Q: The target is 50S ribosomal protein L7 from Clostridiaceae: MSRFLSFLGITRKSGNAVLGYNKNEETLRTGRLHLLIVSKDAAQNTKEKFVKLAGEAGVPLIEDFTPYELGQALGMDEIAVVGIKDAKMAAKLLSIAGQGQENNK

The starting binder is a nanobody: QVQLQESGGGLVQPGGSLRLSCAASGFTFSDYNMYWVRQAPEKGLEWVSTISDDGDDRYYKDSVKGRFTVSRDNAKNTLYLQMNSLKPEDAAQYYCAKDKPPGYYSSGGIGDFPYRGQGTQVTVSS

Predicted starting complex, target first:
């Protein structure tokens, strides 16, 4: 599992992950998200909606991973939309994504 | 087998301090992120803090930021939680918890920490 997906599991276990379309739409509108992750294989209208909402809120968005990969990292079958509520954890995930390297520790 | 033993709990007055320790054995301690979690009576487990395997990254629940400090000594296989300015809402059974092995998928939701000790009680007099 990549470093990104492994760290995503930490966000879930600590209660800092927001799971799914409806909860992320609501949380994003309240200004309480620091990062949004949308599966590259999410439905087109879902991707378009969250790109727009994240842009309006000034929240970074990562479009990557399959719903299966995100689901496995978070202890569920599949999920297309994940938000991060903790600013420091969001910064760590963005740092991992920006390195472009996988580090198998 | 994984063994974690918490100690250092006790009764303190509001504003007081305690230092919790967690002795770890049965795994390569320095390879794993570690957690502090707590449970008040009749409540679920609550995440408190996370520290990375090398100790460089530390994360805290908002309500404890600035009051609690997590640290680790990988040479002694020991995890610590320094708790300052304790409040009645901090009263709980405190557990140290180990991350899952590298390469395994997460199987748990919020508050699912299957690799934890028996805990140590922190009581803050009102």
């Amino acid at each position: 599992m990549s470093r990104f997906l492994s760290f995503l599991g930490i966000t879930r276990k600590s209660g800092n992950a927001v799971l799914g379309y409806n909860k992320n739409e609501e949380t994003l509108r309240t200004g309480r998200l620091h990062l949004l992750i949308v599966s590259k294989d999410a439905a087109q209208n879902t991707k378009e909606k969250f790109v727009k909402l994240a842009g309006e809120a000034g929240v970074p968005l990562i479009e990557d991973f399959t719903p299966y990969e995100l689901g496995q990292a978070l202890g569920m079958d599949e999920i297309a939309v994940v938000g991060i509520k903790d600013a420091k954890m969001a910064a760590k995930l963005l740092s991992i994504a920006g390195q472009g390297q996988e580090n198998n520790k | 087998q994984v063994q974690l033993q918490e100690s250092g709990g006790g009764l303190v007055q509001p504003g007081g301090s305690l230092r919790l320790s967690c002795a770890a054995s049965g795994f390569t301690f320095s390879d794993y992120n570690m957690y502090w979690v707590r449970q008040a009576p009749e409540k679920g487990l609550e995440w408190v803090s996370t520290i990375s395997d090398d100790g460089d990254d530390r994360y805290y629940k908002d309500s404890v930021k600035g009051r609690f400090t997590v640290s680790r000594d990988n040479a002694k296989n020991t995890l610590y939680l320094q708790m300052n300015s304790l409040k009645p809402e901090d009263a709980a059974q405190y557990y140290c918890a180990k991350d899952k092995p590298p390469g395994y998928y997460s199987s748990g939701g919020i508050g699912d920490f299957p690799y934890r000790g028996q805990g140590t009680q922190v009581t803050v007099s009102s």

A: All structures and outcomes here come from computation and have not been measured in an experiment.

Q: Numbering sequentially along each chain, what does F113Q in the binder's CDR3 do?

A: It ranks lower than the start, which remains the parent sequence. An aromatic ring gives way to a polar amide, but neither design has a reliable pose, so contacts cannot explain the drop.

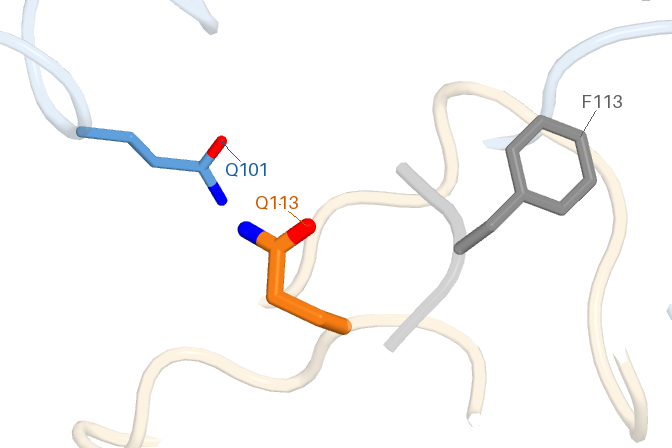
F113Q with target Q101, the old binder overlaid on the new pose; in close-ups the old side chain is gray, the new one orange and target residues blue. Only one of the repeated predictions is pictured each time, with dashes for its possible hydrogen bonds; the text goes by what most predictions agree on, which may be fewer bonds.

Q: What about Y59E, in CDR2?

A: The mutation is predicted to be damaging. It trades tyrosine's ring for a negative charge, and the binder's placement is uncertain with either residue.

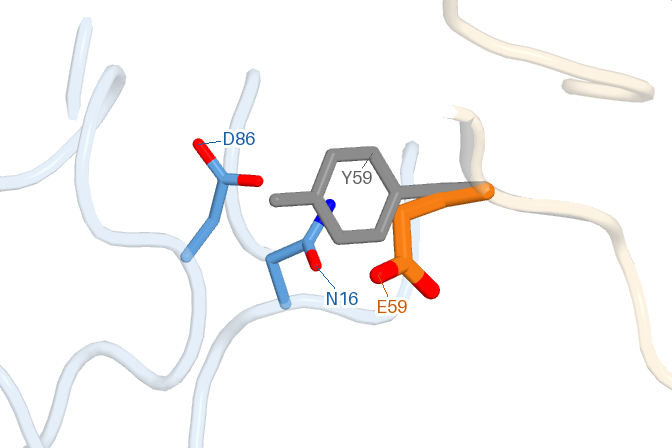
Y59E with target N16 and D86, the old binder overlaid on the new pose.

Q: And Y59D together with G109I in CDR3?

A: This design also ranks worse. A short acid replaces the tyrosine and a branched side chain replaces a flexible glycine. With no trustworthy pose and both changed at once, neither can be singled out.

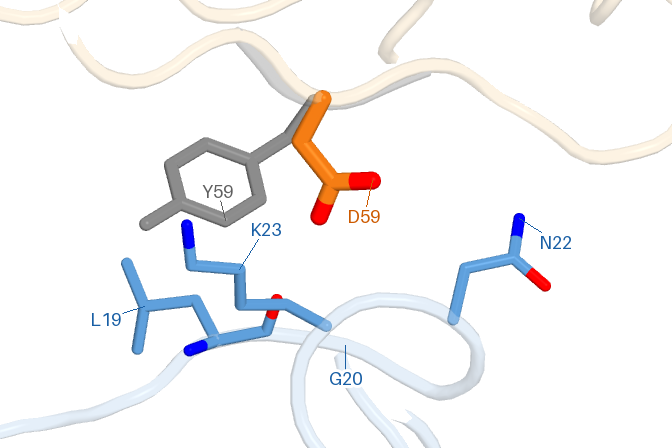
Y59D with target L19, G20, N22 and K23, the old binder overlaid on the new pose.

Q: How does Y59I fare?

A: The modelled interaction gets weaker. The pose is still unresolved, but the result suggests that hydrophobic character alone does not replace tyrosine here.

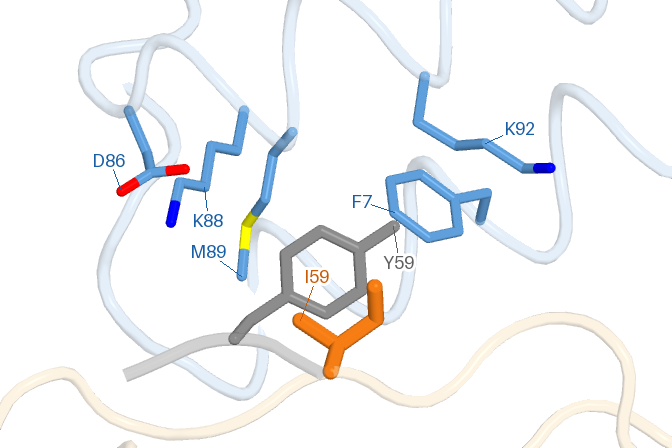
Y59I with target F7, D86, K88, M89 and K92.

Q: What comes of pairing D53W in CDR2 with G109E?

A: The pair is predicted to be tolerated, ranking about level with the parent sequence, and is not kept. CDR2 swaps an acid for a large ring while CDR3 gains an acid, with no dependable contacts to interpret.

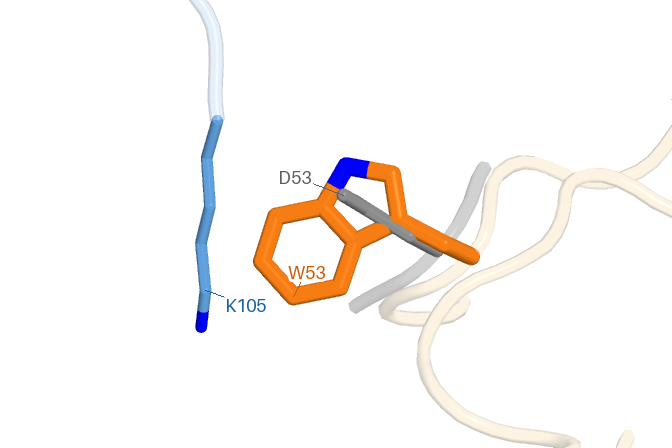
D53W with target K105.

Q: What does I110E do in CDR3?

A: It ranks higher and becomes the parent sequence. The binder now has a credible pose, with E110 resting against G15 in a target loop. Target R12 and K13 are close by in sequence, so an acid may suit this basic stretch, though no salt bridge from E110 is modelled.

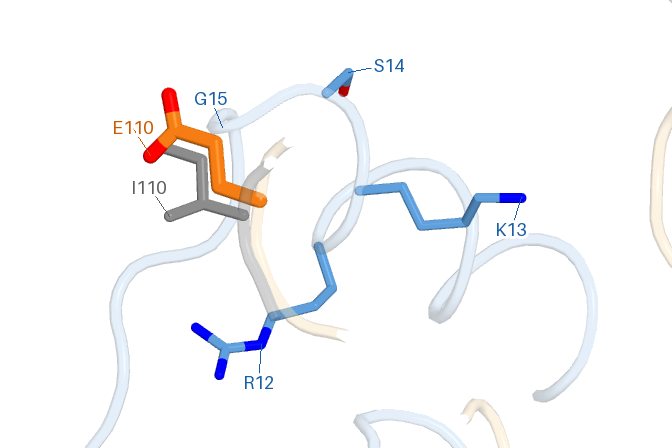
I110E with target R12, K13, S14 and G15.

Q: And R58Q, in CDR2?

A: The modelled interaction gets stronger, and Q58 is carried forward. Both residues make a backbone hydrogen bond to target K88, so the contacts do not explain the gain. Removing a positive charge near that lysine may ease repulsion.

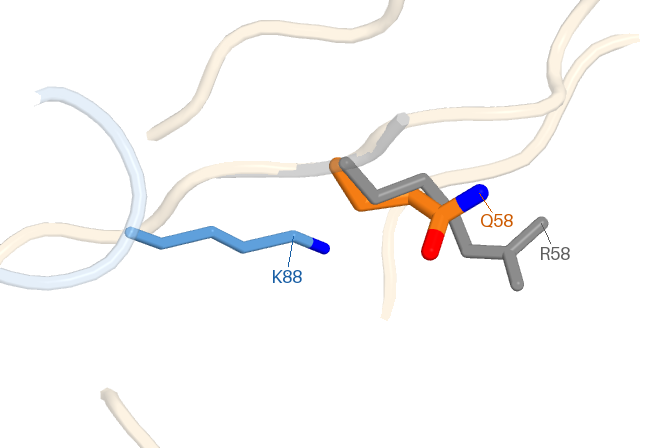
R58Q with target K88.

Q: What happens with F113G?

A: The design ranks far lower. In the parent sequence, F113 lies against K13 on a target helix, and with glycine the pose becomes unreliable. The ring probably covers the lysine's hydrocarbon stem, and glycine may also loosen CDR3.

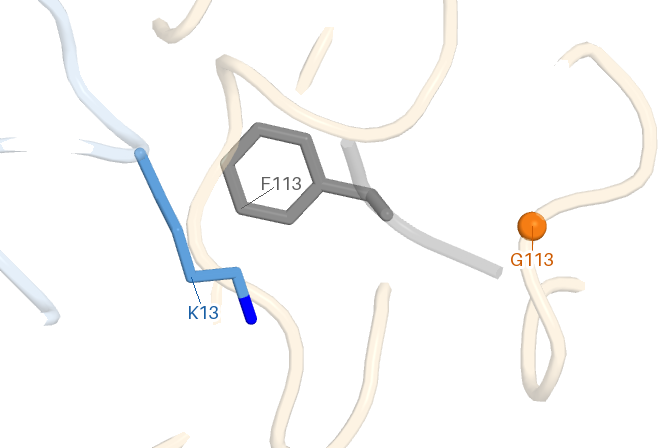
F113G with target K13, the variant overlaid on the earlier pose.

Q: How about N33Y in CDR1, along with G109S?

A: Together they are predicted to be advantageous, and both enter the parent sequence. N33 only grazes target I10, whereas Y33 sits against F7 and I10, a hydrophobic patch of helix well suited to a ring. Binder residue 109 brushes target R12 and K13 either way. The contacts point toward Y33, but no design isolates it.

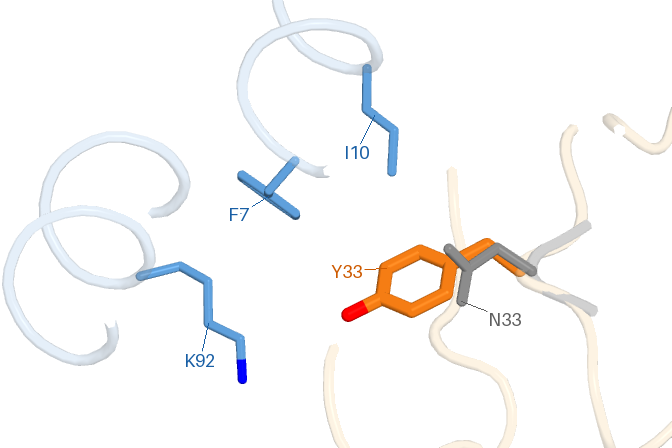
N33Y with target F7, I10 and K92.

Q: What about Q58T with Y104V in CDR3?

A: The ranking is essentially unchanged, and the parent sequence stays. T58 keeps the backbone hydrogen bond to target K88, while V104 loses the tyrosine's contact with target M1. That contact seems dispensable, unless the two mutations offset each other.

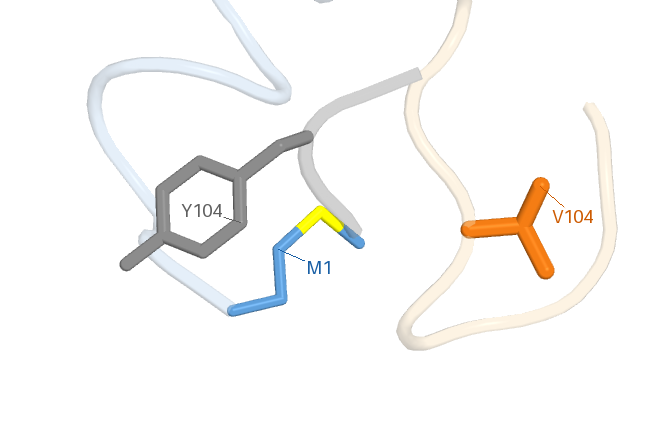
Y104V with target M1, the old binder overlaid on the new pose.

Q: And Y59V combined with F113W?

A: The modelled interaction gets much weaker. In the parent sequence, Y59 nestles against target F7, K88 and M89, and F113 against target K13, but the variant cannot be placed with confidence. Valine may be too short for its patch, tryptophan too bulky for its own, or both.

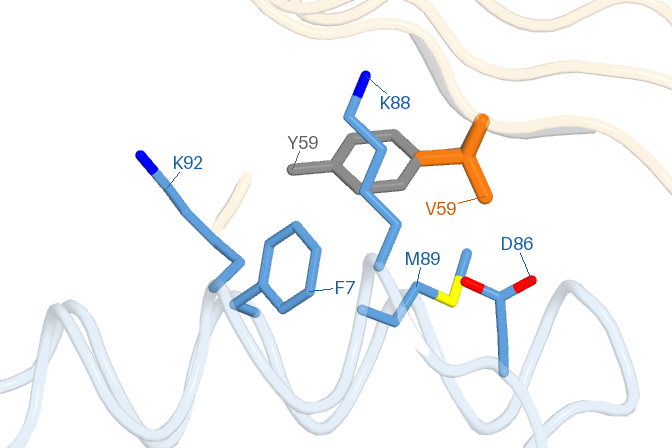
Y59V with target F7, D86, K88, M89 and K92, the variant overlaid on the earlier pose.

Q: What is the effect of E110A?

A: It ranks worse. Glutamate's packing against target G15 gives way to faint contact with R12, K13 and G15. Since glutamate outranks both isoleucine and alanine, its reach or its charge probably matters.

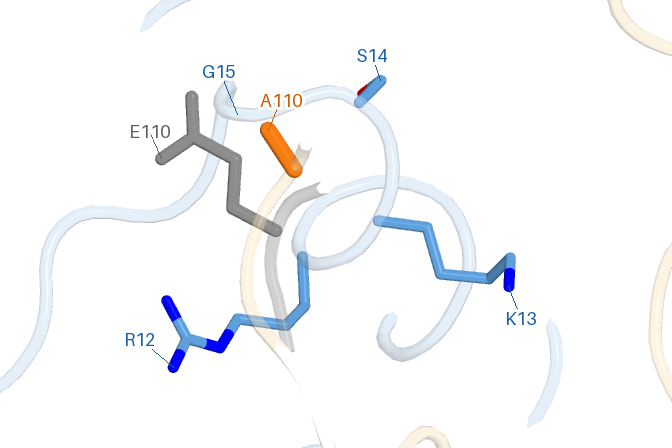
E110A with target R12, K13, S14 and G15.

Q: How does D99K, in CDR3, turn out?

A: It is predicted to be severely damaging. D99 lies against target K13 and forms a salt bridge with it, and after the mutation no reliable pose remains. Reversing the charge likely turns that attraction into repulsion.

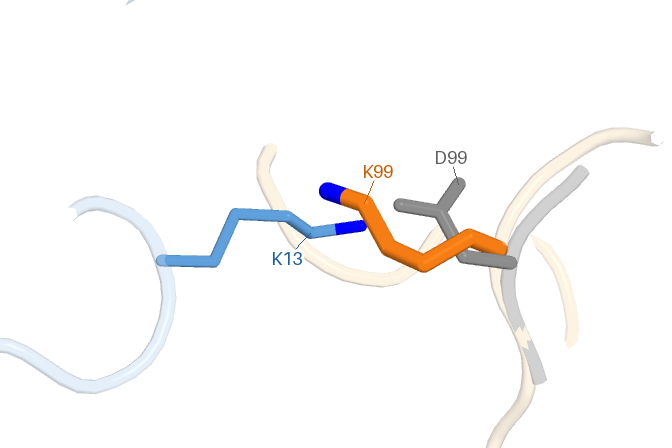
D99K with target K13, the variant overlaid on the earlier pose.

Q: What about Y59Q plus Y105H in CDR3?

A: This design ranks far worse. The parent sequence has Y59 against target F7, K88 and M89 and Y105 against target Q72, while the variant's placement is uncertain. Smaller polar side chains probably cover those surfaces poorly, though their separate effects are unknown.

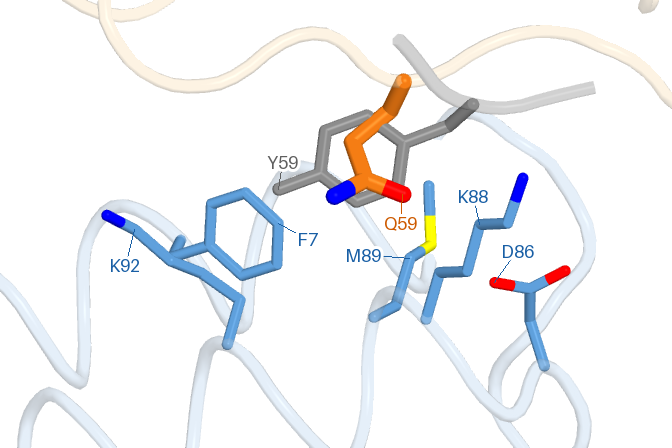
Y59Q with target F7, D86, K88, M89 and K92.

Q: And K100A with S109G, both in CDR3?

A: The pair ranks better and forms the new parent sequence. K100 has no lasting target contact, whereas A100 makes a backbone hydrogen bond to target K13. The pose shifts, bringing binder Y35 against K13 too. Residue 109, which skims target R12 and K13 as serine, skims only R12 as glycine. Losing a long, positive side chain may let CDR3 settle closer to this basic stretch, but the glycine could also contribute.

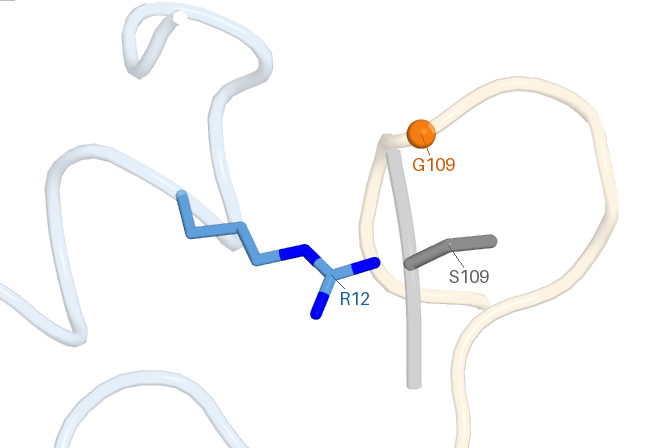
S109G with target R12, the old binder overlaid on the new pose.

Q: What do Y59F and A100K do together?

A: The modelled interaction gets weaker, and neither is kept. F59 retains the contacts with target F7, K88 and M89 and adds K92, but K100 loses the backbone hydrogen bond to target K13. As the pose shifts, binder Y35 leaves K13 and Y105 meets target Q72. This fits lysine being unfavorable at 100, although the loss of tyrosine's hydroxyl may matter as well.

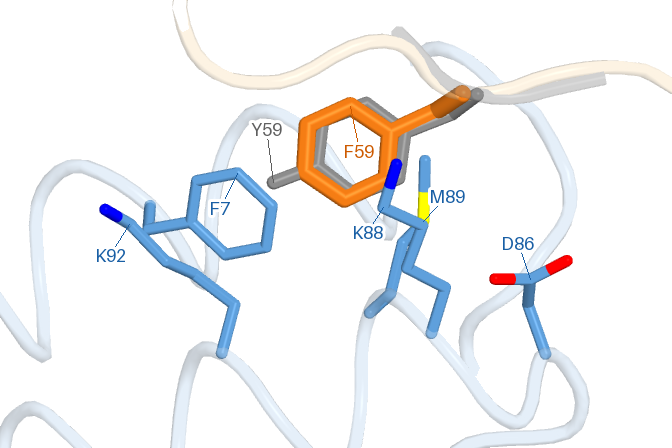
Y59F with target F7, D86, K88, M89 and K92.

Q: Which design ranks highest overall?

A: The one carrying N33Y, R58Q, K100A and I110E, with position 109 back at its starting glycine. It ranks far higher than the start, and its interface is predicted with confidence.

Its sequence is: QVQLQESGGGLVQPGGSLRLSCAASGFTFSDYYMYWVRQAPEKGLEWVSTISDDGDDQYYKDSVKGRFTVSRDNAKNTLYLQMNSLKPEDAAQYYCAKDAPPGYYSSGGEGDFPYRGQGTQVTVSS

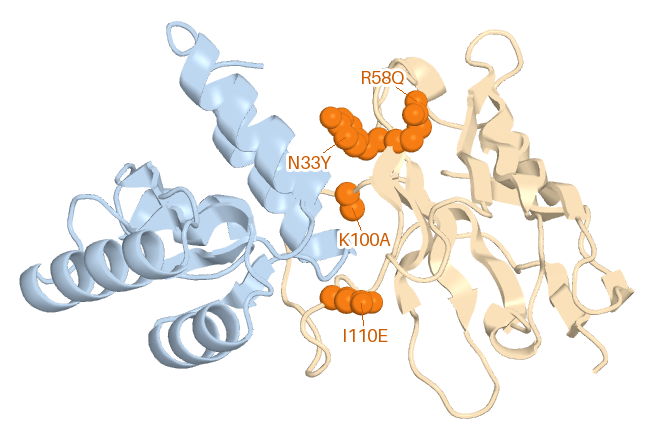
The whole final complex, with the target pale blue, the binder pale orange and side chains that differ from the start as orange spheres.

Q: What does this target want from a binder?

A: The predictions favor a binder that surrounds target K13. Binder D99 supplies the acid for a salt bridge, A100 and G111 make backbone hydrogen bonds, and Y35 and Y105 lie against the lysine, with Y105 also reaching target R12. Glutamate at binder position 110 and phenylalanine at 113 rank best among the residues tried, although neither is among the final pose's main contacts.

They also favor aromatic rings on the target's hydrophobic helix surfaces: binder Y33 on F7 and I10, and binder Y59 on F7, K88 and M89, with framework W47 against target S14 and M89. Binder P102 rests on target A73. Salt bridges join binder D57 to target K92 and binder K65 to target D86, while a neutral residue at binder position 58 appears to suit target K88. Binder D62 sits near the like charge of target D86, a possible liability that no design tests.

The predictions argue against positive charge at binder positions 58 and 99, and probably 100, which all lie by target lysines. They also disfavor isoleucine or alanine at 110, and every design that replaces Y59 or F113, alone or alongside another mutation, ranks lower than its parent sequence.